Q: The target is a DUF2958 domain-containing protein from Alphaproteobacteria: MQLVTAEILERLKLNNATKEGDHAPVVKFFTPWANATWLIVDIDKDDEDMMFGLCDLGLGEPELGYVLLSDLEDIRGPDDQHIERDLHFRGEHPISVYAHEARRARRVVAGD

The starting nanobody, numbered sequentially along its chain, is: EVQLVESGGGLVQAGGSLRLSCVASGISLGTMYTAWYRQPPGNERDWVATIGKRSTTYADSVKGRFTVSRDNAKNTLYLQMNSLEPEDTATYYCWDLSYDIWGQGTLVTVSS

A: All structures and outcomes here are a model's predictions, unverified by measurement.

Q: In the first round, does S55→F + S98→I compromise binding relative to the starting design?

A: Yes, it is predicted to. The binder's S55, in CDR2, hydrogen-bonds to target D71, and its S98, in CDR3, to the backbone of target R76. Neither replacement has a hydroxyl to offer, which may matter, but the variant has no reliable pose to inspect.

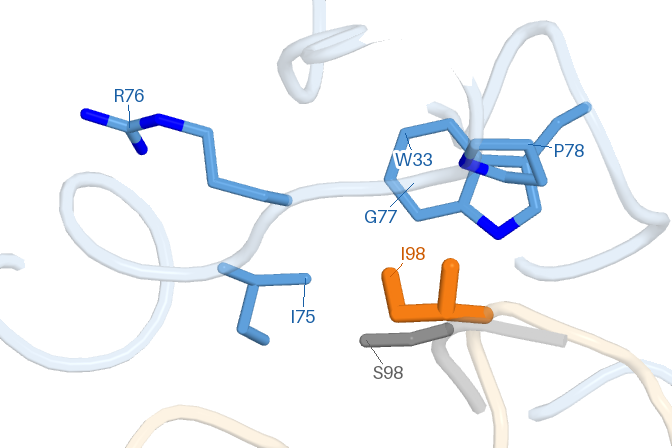
S98→I laid onto the earlier pose near target W33 and R76, with the old side chain gray, the new orange and the target blue. The close-ups each come from a single predicted structure, whose polar contacts are dashed; a bond that most other predictions lack is treated as absent in the text.

Q: Does K53→G + W95→M give the target a stronger partner?

A: No, a weaker one is expected, and its placement is uncertain. Glycine gives up CDR2's salt bridge from K53 to target D74, while methionine lacks the broad CDR3 ring that covers target L57 and L59. Either could contribute.

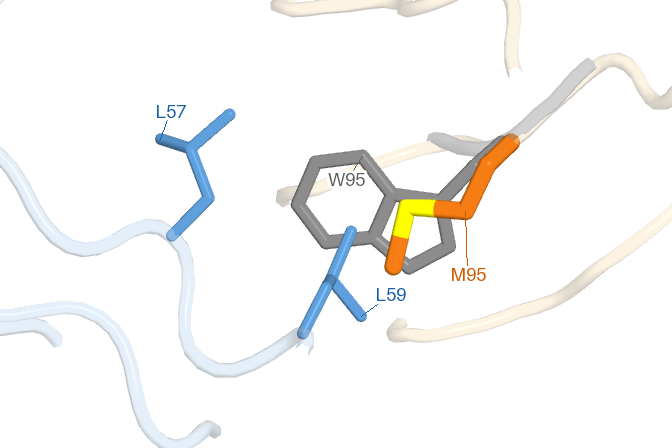
W95→M laid onto the earlier pose beside target L57 and L59.

Q: Might the K53→P + T57→R variant be expected to bind more poorly?

A: No, it should bind better, and it becomes the working design. Proline loses the salt bridge but rests against target D71 and D74, perhaps stiffening CDR2. In the same loop, arginine brushes target E63, G65 and Y66, where threonine made no lasting contact. The credit can't be divided.

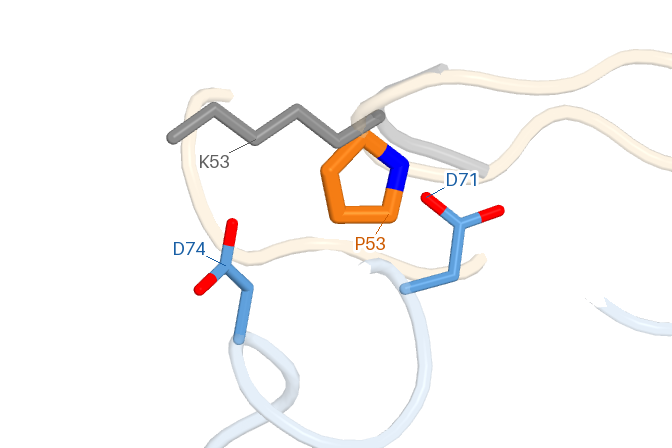
K53→P beside target D71 and D74.

Q: Is P53→W + R54→K + Y99→F bad news for binding?

A: Yes, predicted binding suffers badly, with no dependable pose. Tryptophan may crowd the target helix carrying D71, and lysine may not reproduce R54's bonds to target S70 and D74. Phenylalanine keeps the CDR3 ring that lay against target P78.

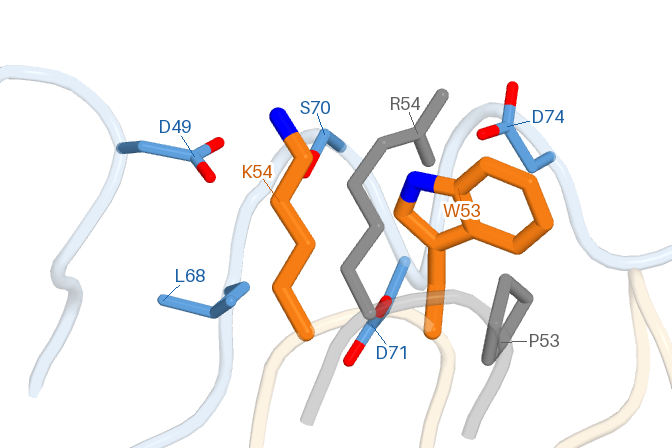
R54→K and P53→W near target S70, D71 and D74.

Q: Is S28→D + D100→V an upgrade or a downgrade?

A: A predicted upgrade, and both replacements join the working design. Position 28, in CDR1, has no steady contact either way. In CDR3, valine grazes target W33 and A34, where aspartate had no stable contact, and the binder's L97 trades target I75 for A36. A nonpolar side chain may suit that patch, though such light contacts explain little.

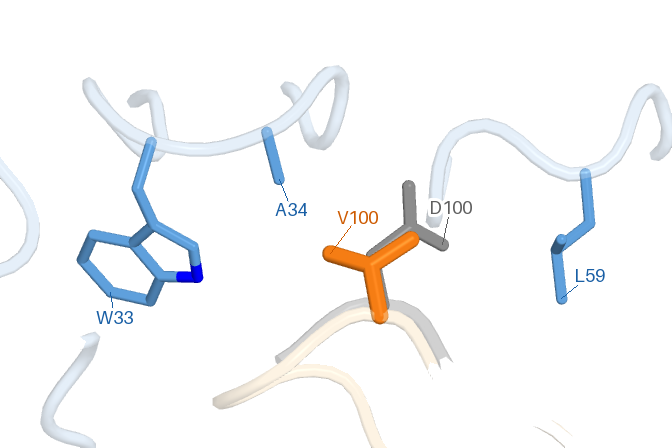
D100→V near target W33 and A34.

Q: Does Y33→L + G52→A + Y99→F compromise binding?

A: No, the model sees an improvement, and all three are carried forward. Leucine in CDR1 keeps tyrosine's contacts with target L57 and I75, and F99 still meets target P78, so neither hydroxyl seems necessary. In CDR2, alanine packs against target D71, which glycine only skimmed. The binder's W47, R54 and S55 also gain hydrogen bonds involving backbone atoms, suggesting a better seating overall.

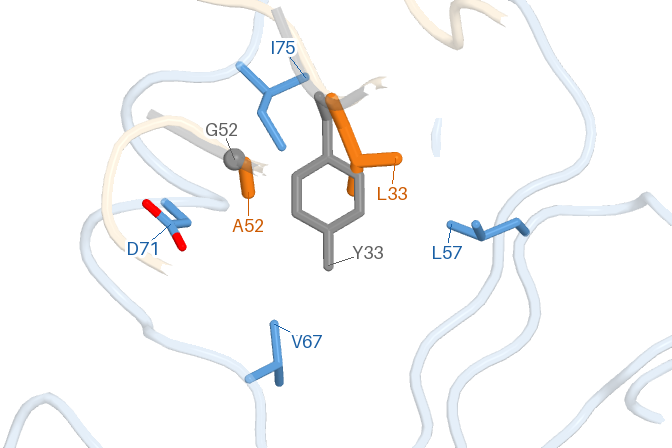
Y33→L and G52→A among target L57, D71 and I75.

Q: Does A52→L + P53→R make a stronger partner than the working design?

A: No, a far weaker one is predicted. Leucine still touches target D71, and arginine even gains a salt bridge to target D74, so the contacts don't explain it. Added bulk or the loss of proline's rigidity might.

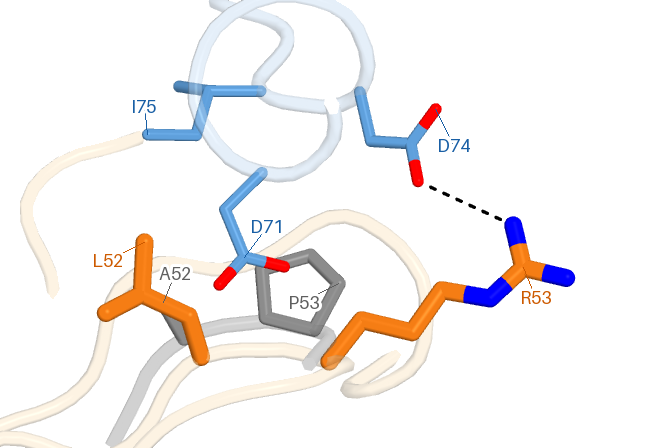
P53→R and A52→L beside target D71, D74 and I75.

Q: Might A52→S + L97→V + F99→L bind more poorly?

A: Yes, much poorer binding is expected, and the pose is unresolved. In CDR3, valine may fall short of target T31 and A36, which L97 reaches, and leucine takes away the ring against target P78. Serine also adds polarity beside target D71.

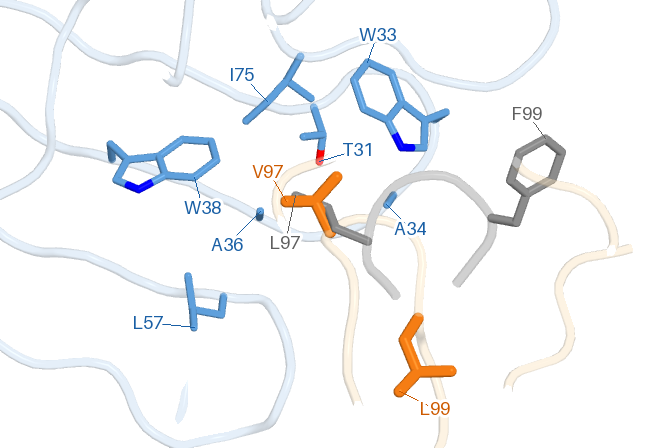
L97→V and F99→L near target T31, W33 and A36.

Q: Is S55→R + W95→Q bad news?

A: Yes, computed binding drops sharply, without a trustworthy pose. Arginine might complement target D71, but it is far larger than the serine tucked beside target L68. Glutamine offers a polar group to target L57 and L59, plausibly a poor substitute for tryptophan.

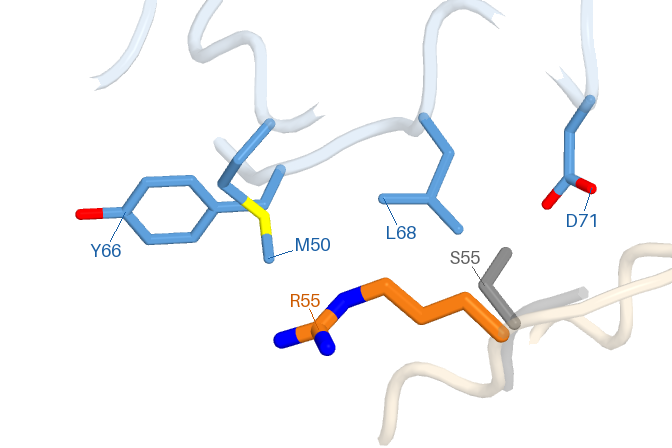
S55→R near target L68 and D71.

Q: Is R54→S + S98→G an upgrade or a downgrade?

A: A steep predicted downgrade. Serine hydrogen-bonds to target D71 but loses arginine's salt bridges to D71 and D74 and its hold on target S70. Glycine keeps the backbone bond to target W33 but loses the bond to target R76. Both loops give up polar anchors, which probably explains the drop.

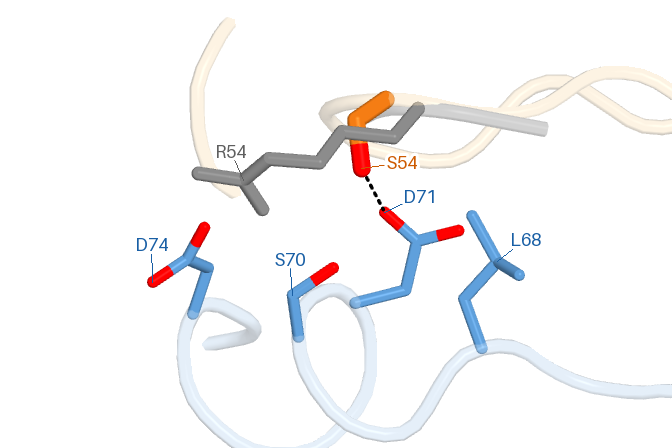
R54→S beside target S70, D71 and D74.

Q: Does A52→P + S55→N compromise binding?

A: No, it roughly matches the working design in the model, so that design stays. Proline packs against target D71 as alanine did. Asparagine keeps the contact with target L68 and the backbone bond to D71, though serine's side-chain bond goes. Compact replacements seem tolerable here, at least together.

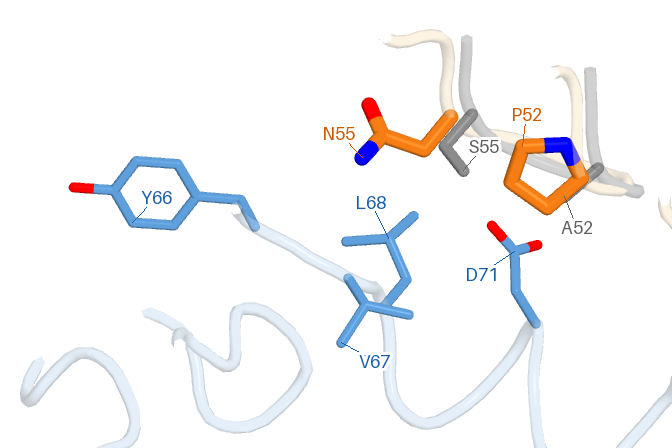
S55→N and A52→P near target L68 and D71.

Q: Does R54→Y + W95→P + L97→T give the target a stronger partner?

A: No, a much weaker one is expected, with no clear docking position. Tyrosine can't form arginine's salt bridges, proline removes the large ring over target L57 and L59, and threonine is shorter and more polar than leucine. Any of these could be costly.

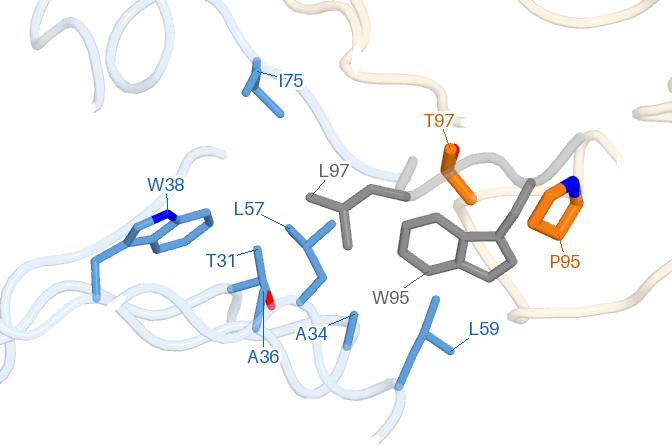
L97→T and W95→P laid onto the earlier pose near target T31, A36, L57 and L59.

Q: Might T50→V + S55→G + L97→V bind more poorly?

A: Yes, far poorer binding is expected, and the model can't place it reliably. CDR2's T50 only grazed target L57, but glycine removes the hydroxyl bonded to target D71. L97→V appears in a second large decline, which is suggestive, though it never comes alone.

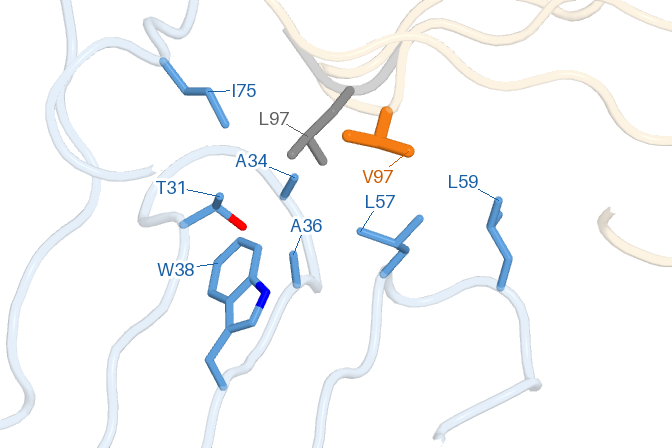
L97→V laid onto the earlier pose near target T31, A36 and W38.

Q: Is S55→P + L97→F bad news?

A: Yes, predicted binding falls a long way, and the pose is in doubt. Proline has neither a hydroxyl nor a backbone NH to offer target D71. Phenylalanine may be too large for leucine's place against target T31 and A36.

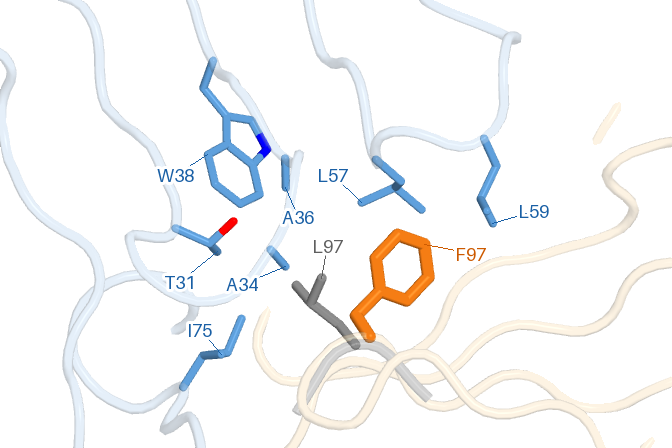
L97→F laid onto the earlier pose near target T31, A36 and W38.

Q: Is R54→S + F99→N an upgrade or a downgrade?

A: A downgrade, by prediction. Serine retains just the backbone bond to target D71, again losing both salt bridges, and asparagine lets go of target P78. The binder's W47 also loses its backbone bond to target E61. New packing on target D74 and I75 apparently doesn't compensate.

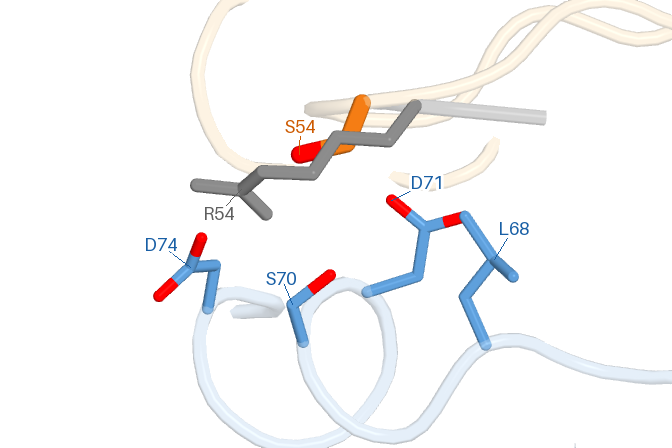
R54→S near target L68, S70, D71 and D74.

Q: Does A52→F + L97→F compromise binding?

A: Yes, severely, in the model. F52 reaches target L57 and I75 as well as D71. F97 meets target L57 and L59 but abandons T31, A36 and the backbone bond to target W33, while the binder's L33 loses target L57. The larger rings seem to displace useful contacts.

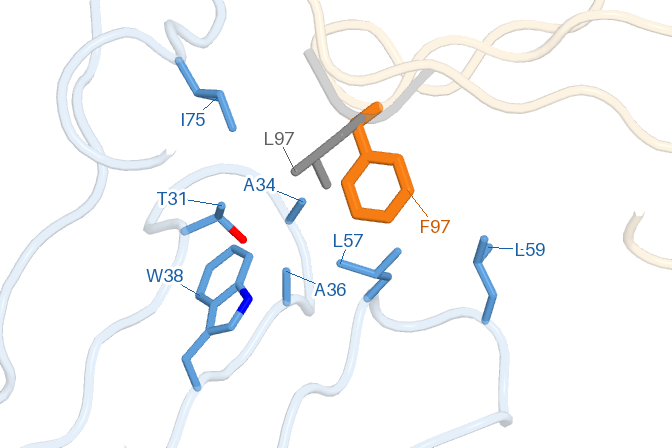
L97→F among target T31, A36, L57 and L59.

Q: Which design comes out best overall?

A: The one carrying S28→D + Y33→L + G52→A + K53→P + T57→R + Y99→F + D100→V. It is predicted to bind far better than the start, with moderate confidence in its interface: EVQLVESGGGLVQAGGSLRLSCVASGIDLGTMLTAWYRQPPGNERDWVATIAPRSTRYADSVKGRFTVSRDNAKNTLYLQMNSLEPEDTATYYCWDLSFVIWGQGTLVTVSS

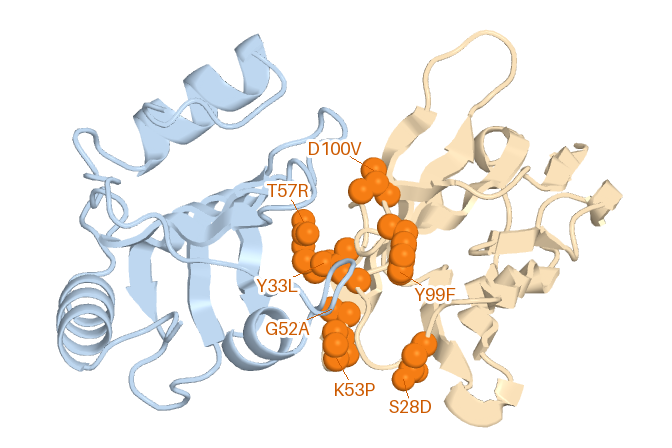
The final complex, with the target pale blue, the binder pale orange and the changed side chains as orange spheres.

Q: What does this target want from a binder?

A: Every replacement came with others, so individual preferences are inferred. At the target's acidic helix, the predictions favor arginine at binder position 54, bridging D71 and D74, with compact neighbors: alanine or possibly proline at 52, proline at 53, and serine or possibly asparagine at 55. The binder's R57 ends up with a salt bridge to target E63.

Elsewhere they favor nonpolar packing: the binder's L33 and W95 on target L57, its Y37, W95 and W102 on target L59, its L97 against target T31 and A36, and an aromatic ring at 99 on target P78. The binder's S98 supplies hydrogen bonds to target W33 and R76.

They disfavor bulky side chains at binder positions 52, 53 and 55, losing R54, W95 or S98's hydroxyl, and either shrinking or enlarging L97. An extra salt bridge or more contact is no guarantee of better predicted binding.